Interviewer: How does a binder cover a helical surface rich in leucine, valine and alanine while accommodating its acidic side chains? That is the problem posed by the small metal-binding protein from Methylomicrobium.

The target sequence: MTIKMINMLSGIMLGLGAVTVYAEENHLQQAVEHTMMAAKQTDGKAIAQHAQEALTHAVTADQHLDAGIKSLQEAVNQGNQNNGSAAQKAAQEASQHLTAAQ

The starting minibinder, 91 residues long: SDYLKSYVDTAISNTDAAIDIVKANIDDPDKRPALEAQLAELEDVKSDLTDVRDKLDNGDDSNLQNLAITAATAARRAGRAAGLIALILAQ

Predicted complex (target, then binder):
Amino acid sequence: MTIKMINMLSGIMLGLGAVTVYAEENHLQQAVEHTMMAAKQTDGKAIAQHAQEALTHAVTADQHLDAGIKSLQEAVNQGNQNNGSAAQKAAQEASQHLTAAQ
Amino acid sequence: SDYLKSYVDTAISNTDAAIDIVKANIDDPDKRPALEAQLAELEDVKSDLTDVRDKLDNGDDSNLQNLAITAATAARRAGRAAGLIALILAQ
């Protein structure tokens, strides 16, 4: 099991590596960075612009995290039913969403 | 696993950054009650993430999928708090 899990995680990492490079948006990090920029501004229009960007990224991160958590729950359910192929697919989807949300 | 440890470390870093933003702005009396609510939420989020990190560091991965769900749920709370902080500051 340990060697098989390492090999499965390695395969997921390679596939998700290509996807995460192309979908590397870091929505949570961007939400925090724009929140920080809003906090540093004194011009109301600049504050609002950064707050809007922060909110857009926070909503996008929330949507990805909702989908990622649901896919993790599905991976657990499928694994508990000994459906390894379906569990692996759900884990791949979860990792994609969780990485994009960061 | 190495992925989950990295995910948790990143989530803690983002949570700490949001905490720092709140603390830097907490002196505004009109915004303070709302910022204090988000600070309390973020500190609870950091506690949950730190607990997951400690379990991973101690090799306690008997429920790795549940640890991942806990970490992702905490990250979701941090993201919602960051958005609310931005809204509070824009008022």
């Amino acid at each position: 099991m340990t060697i098989k899990m390492i090999n499965m995680l390695s395969g997921i990492m390679l596939g998700l590596g290509a996807v995460t490079v192309y979908a590397e948006e870091n929505h949570l990090q961007q939400a925090v960075e724009h929140t920080m920029m809003a906090a540093k501004q004194t011009d109301g229009k600049a504050i609002a612009q950064h707050a809007q960007e922060a909110l857009t990224h926070a909503v996008t991160a929330d949507q990805h995290l909702d989908a990622g958590i649901k896919s993790l729950q599905e991976a657990v359910n499928q694994g508990n039913q000994n459906n390894g192929s379906a569990a692996q697919k759900a884990a791949q989807e979860a990792s994609q969403h969780l990485t994009a949300a960061q | 696993s190495d992925y989950l440890k990295s995910y948790v470390d990143t989530a803690i870093s983002n949570t700490d950054a949001a905490i720092d933003i709140v603390k830097a702005n907490i002196d505004d009396p009109d915004k303070r009650p709302a910022l204090e609510a988000q600070l309390a939420e973020l500190e609870d989020v950091k506690s949950d993430l730190t607990d997951v990190r400690d379990k991973l560091d101690n090799g306690d991965d008997s429920n790795l999928q549940n640890l991942a769900i806990t970490a992702a749920t905490a990250a979701r709370r941090a993201g919602r708090a960051a958005g609310l902080i931005a809204l509070i500051l824009a008022q």

Designer: Every structure and binding outcome here is computed, with no experiment behind it.

Interviewer: Good or bad for binding: A11N in the binder's first helix?

Designer: Very bad, by prediction. A11 only grazes target Q102, and with asparagine no reliable complex emerges. There may be too little room for a larger, polar side chain.

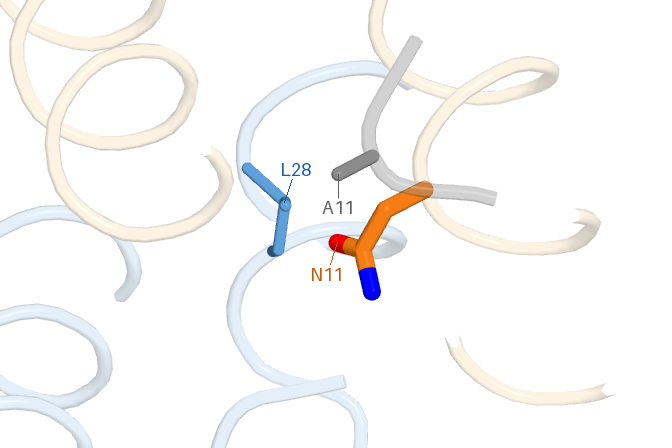
A11N near target L28, with the old side chain gray, the new one orange and target residues blue. In every panel, a dashed line is a polar contact in that particular model; the text counts only contacts that most of the models share.

Interviewer: Does the A75G variant bind more tightly or more loosely?

Designer: Much more loosely, in the model. A75 in helix 3 rests against target L65, whereas glycine only brushes target L28 and L65. Losing the methyl group probably costs both packing and helix stability.

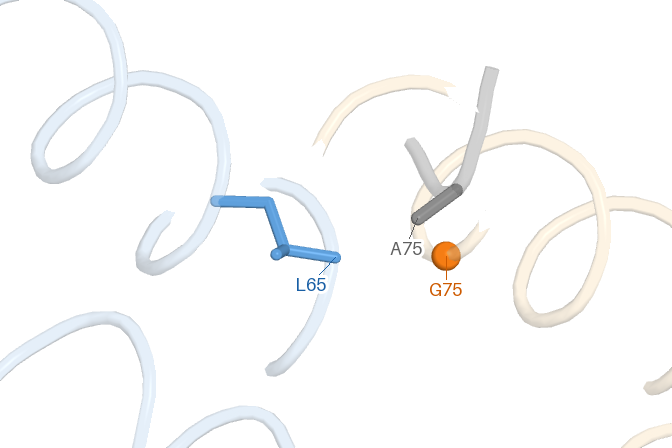
A75G beside target L65.

Interviewer: Does A90L do anything to binding?

Designer: Yes, it weakens predicted binding. A90, late in helix 3, lightly touches target I47 and A51, while leucine packs against both and target A48. The added contact doesn't explain the loss.

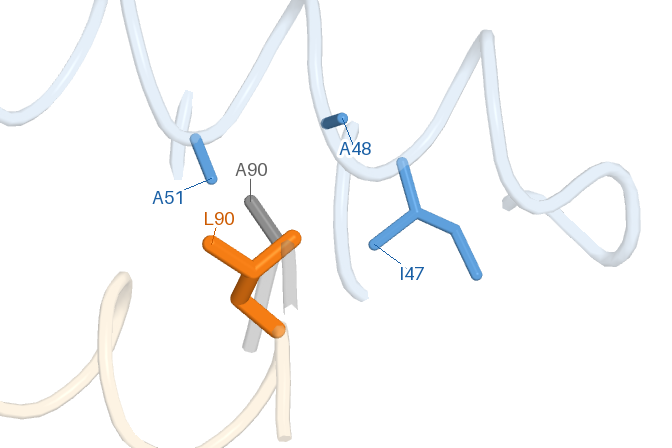
A90L with target I47, A48 and A51.

Interviewer: Does Y7I/R76A leave affinity intact?

Designer: No, predicted affinity drops sharply. Binder Y7 lies against target L98 and Q102, and binder R76 forms salt bridges with target D62 and D66. The variant has no dependable pose, and neither mutation can be blamed alone.

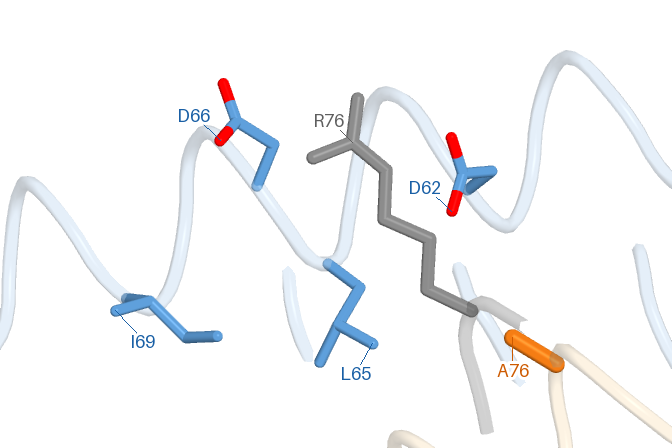
R76A with target D62, L65, D66 and I69.

Interviewer: Would I regret ordering R76Q?

Designer: Not really; predicted binding is about the same, and the working design keeps arginine. Glutamine gives up both salt bridges but hydrogen-bonds to target D62 and still packs against target L65, while binder Y7 gains a hydrogen bond to target Q102. A neutral polar partner apparently suffices.

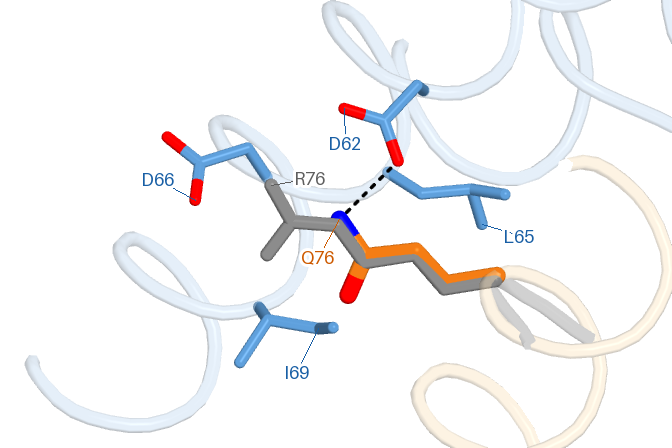
R76Q with target D62, L65, D66 and I69.

Interviewer: Before I order I69G, does it hurt binding?

Designer: Yes, modelled binding suffers badly. Binder I69 in helix 3 sits against target L72, and glycine leaves the docking uncertain. It likely removes a needed hydrophobic contact and loosens the helix.

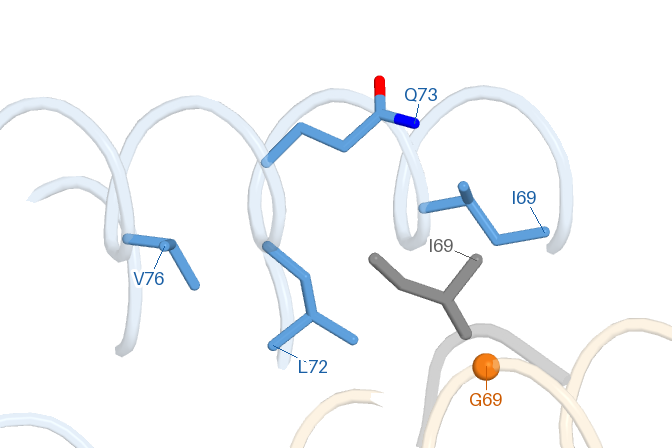
Binder I69G with target I69, L72, Q73 and V76.

Interviewer: Is A72Q good or bad for binding?

Designer: Predicted to be very bad. Binder A72 fits against target I69, and glutamine yields no convincing complex. A long polar side chain seems ill suited to this close, nonpolar contact.

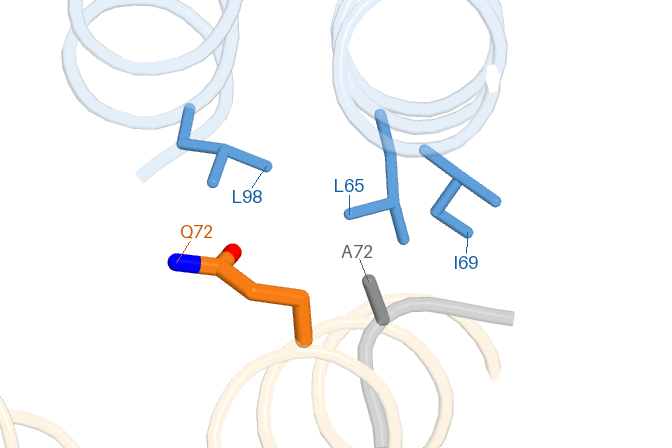
A72Q with target L65, I69 and L98.

Interviewer: Tighter or looser with G79D?

Designer: Far looser, by prediction. G79 in helix 3 just skims target L28 and A58, and no trustworthy pose emerges with aspartate. It would probably force a charge into a cramped, nonpolar space.

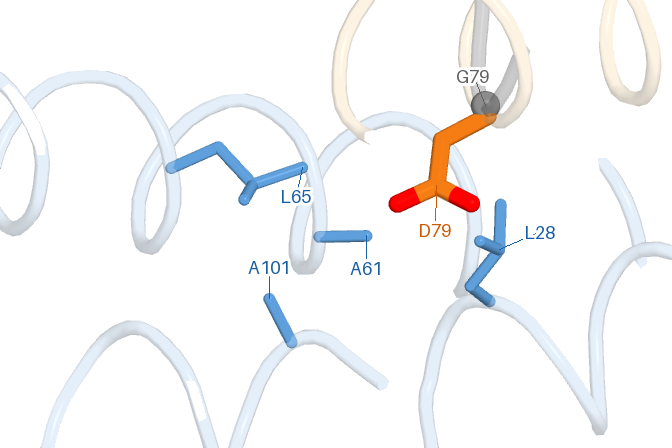
G79D laid onto the earlier design's pose, with target L28, A61, L65 and A101.

Interviewer: Does R76Y affect binding at all?

Designer: Yes, predicted binding weakens greatly. Arginine's pairing with target D62 and D66 is gone, and the binder has no clear placement. Since glutamine is tolerated, the rigid, bulky ring is a likelier cause than the lost charge.

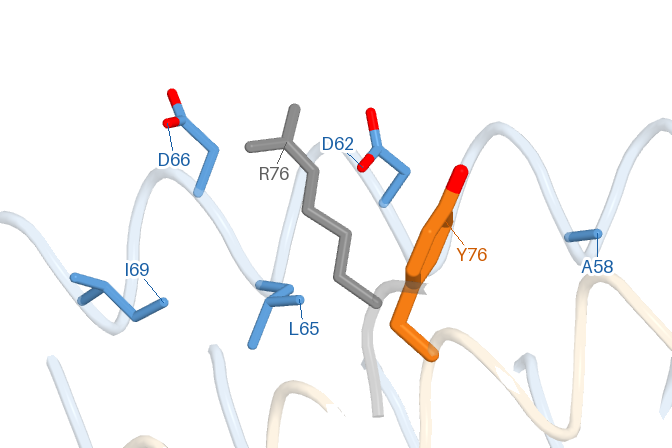
R76Y with target A58, D62, L65, D66 and I69.

Interviewer: Does A34D/I85L leave affinity unchanged?

Designer: No, computed affinity rises, and this becomes the working design. Position 34 in helix 2 has no steady target contact either way. In helix 3, I85 packs against target T35, which leucine only grazes. Binder A72 gains target L98, while binder L89 loses target A39. These shifts don't clearly explain the gain, and neither mutation can take sole credit.

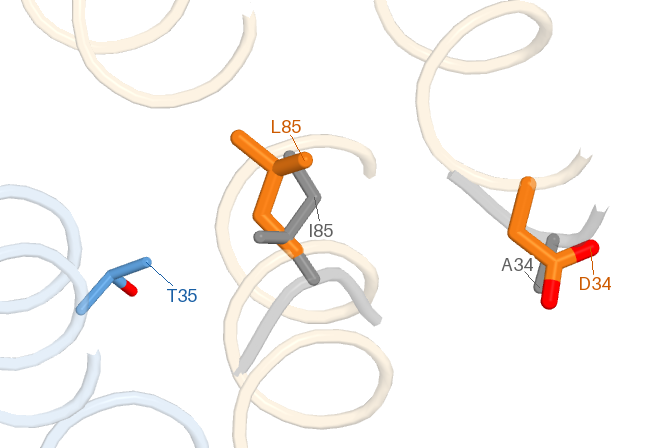
A34D/I85L, with target T35 drawn.

Interviewer: Is Q65V/A68V something I'd regret ordering?

Designer: Probably; predicted binding gets much worse. In helix 3, position 65 trades target V76 for target M1. Position 68 keeps its contact with target L72, but binder I69 loses its own. The branched valines may disturb the helix's fit, though their effects can't be separated.

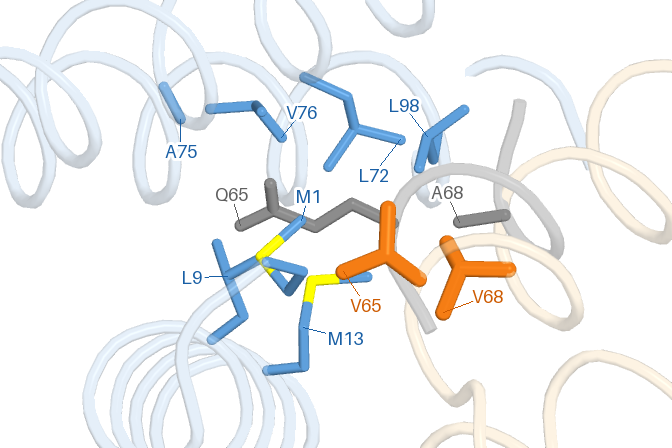
Q65V/A68V with target residues including M1, L72 and V76.

Interviewer: Before Y7L/A75P goes on the order sheet, does it hurt?

Designer: Yes, severely, in the model. Binder Y7 packs against target L98 and Q102, and binder A75 against target L65, but the variant has no reliable pose. Proline inside helix 3 is a plausible culprit, although the pair doesn't isolate it.

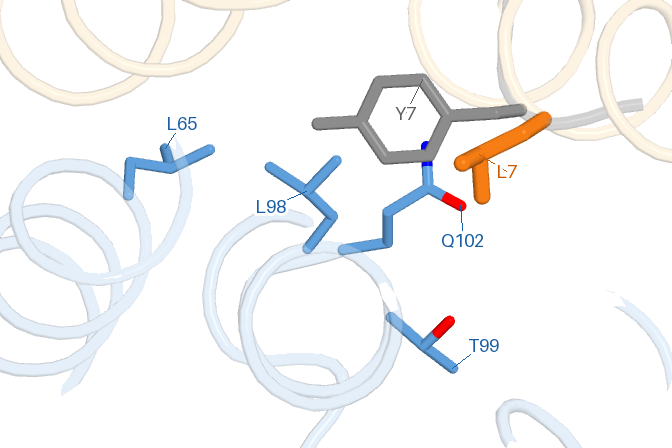
Y7L laid onto the earlier design's pose, with target L65, L98, T99 and Q102.

Interviewer: Good or bad for binding: Q65F?

Designer: Good, by prediction, and it joins the working design. Glutamine packs only against target V76, whereas phenylalanine reaches target L72, A75, V76 and A91. The ring probably covers this hydrophobic patch better than an amide can, even though binder A72 loses target L98.

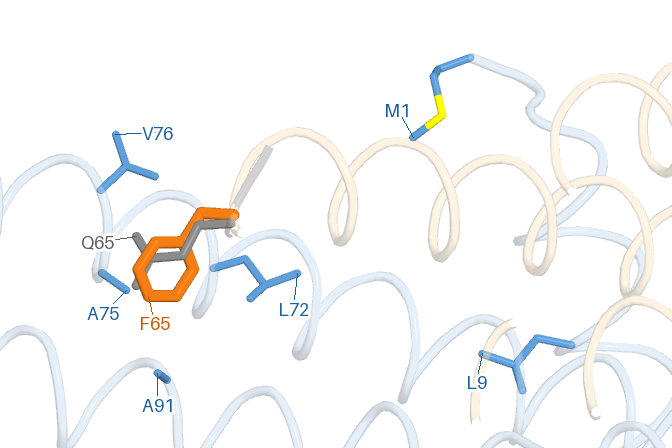
Q65F with target residues including L72, A75, V76 and A91.

Interviewer: Does the A18K variant bind more tightly or more loosely than that?

Designer: It is expected to bind far more loosely. A18 in helix 1 scarcely reaches target V32. Lysine packs against it, but binder N14 loses target Q29, and binder Y3 exchanges its contacts with target S95 for target A18. The long, charged side chain may shift helix 1.

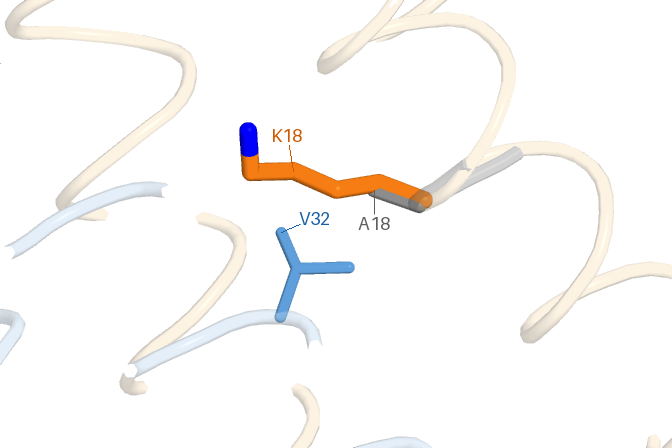
A18K beside target V32, with the old binder laid onto the new pose.

Interviewer: Does Y7F do anything to binding?

Designer: Yes, it strengthens predicted binding, and the working design adopts it. The ring keeps target L98 and Q102 and adds target L65. A backbone hydrogen bond now links F7 and target Q102, while binder N14 loses its bond to that residue. Without the hydroxyl, the ring may settle better between the leucines.

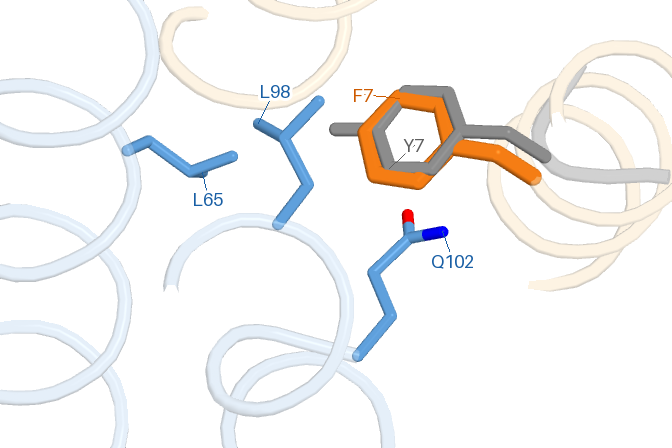
Y7F with target L65, L98 and Q102.

Interviewer: Does G83F leave affinity intact?

Designer: No, modelled affinity drops. G83 in helix 3 brushes target L55 and A58, and phenylalanine packs against both plus target V59. However, binder A82 loses its backbone hydrogen bond to target T35, and binder A86 moves from target A51 to L55. The ring may lever this stretch out of place.

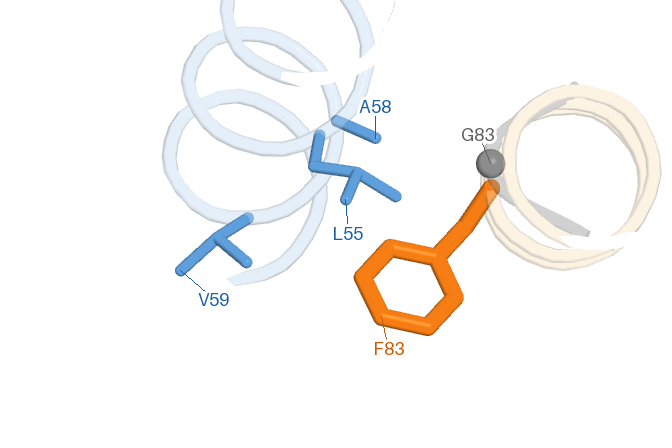
G83F with target L55, A58 and V59.

Interviewer: Would I regret ordering A78I?

Designer: Not really; predicted binding is essentially unchanged, so alanine stays. A78 in helix 3 has no consistent contact, while isoleucine reaches target L28. Other contacts shift, with binder N14 losing that same leucine, so gains and losses may cancel.

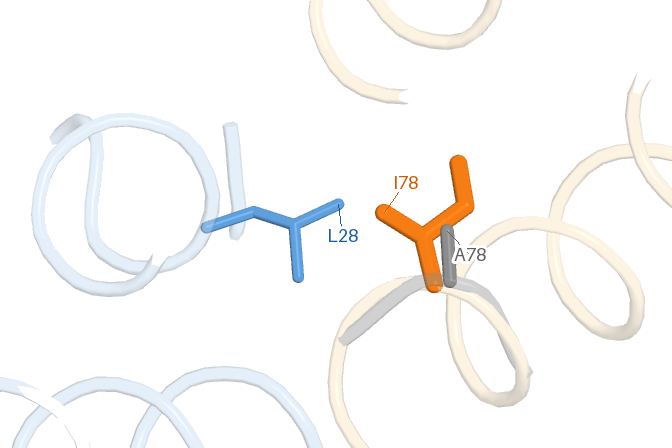
A78I beside target L28, with the old binder laid onto the new pose.

Interviewer: Which design is best overall?

Designer: Y7F/A34D/Q65F/I85L, which has a confidently modelled interface and is predicted to bind far better than the start.

Its sequence: SDYLKSFVDTAISNTDAAIDIVKANIDDPDKRPDLEAQLAELEDVKSDLTDVRDKLDNGDDSNLFNLAITAATAARRAGRAAGLLALILAQ

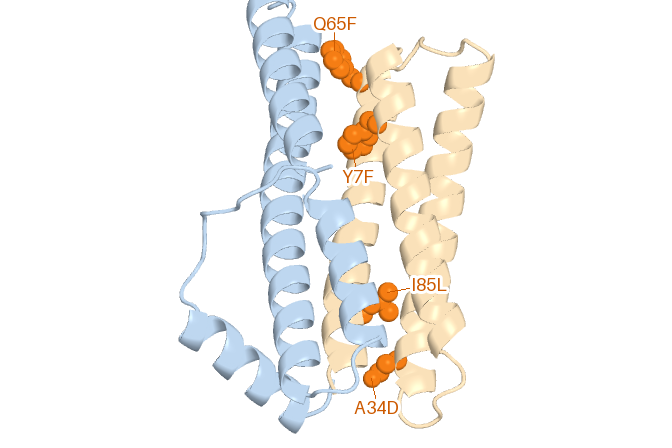
The final complex, with the target pale blue, the binder pale orange and the mutated side chains as orange spheres.

Interviewer: What does this target want from a binder?

Designer: The predictions favor a close fit along binder helices 1 and 3, with phenylalanine at two hydrophobic patches: F7 against target L65 and L98, and F65 against target A75, V76 and A91. They also favor keeping the binder's hydrophobic I69 against target L72. Opposite target D62 and D66, binder position 76 suits a flexible polar residue, either arginine or glutamine. D34 and L85 in the binder are supported only as a pair.

Elsewhere they favor small binder residues: alanine at 11, 18, 72, 75 and 90, and glycine at 79 and 83. They argue against added bulk or charge at those positions, glycine at 69 or 75, and tyrosine at 76. Extra contact appears to help only where the surface has room for it.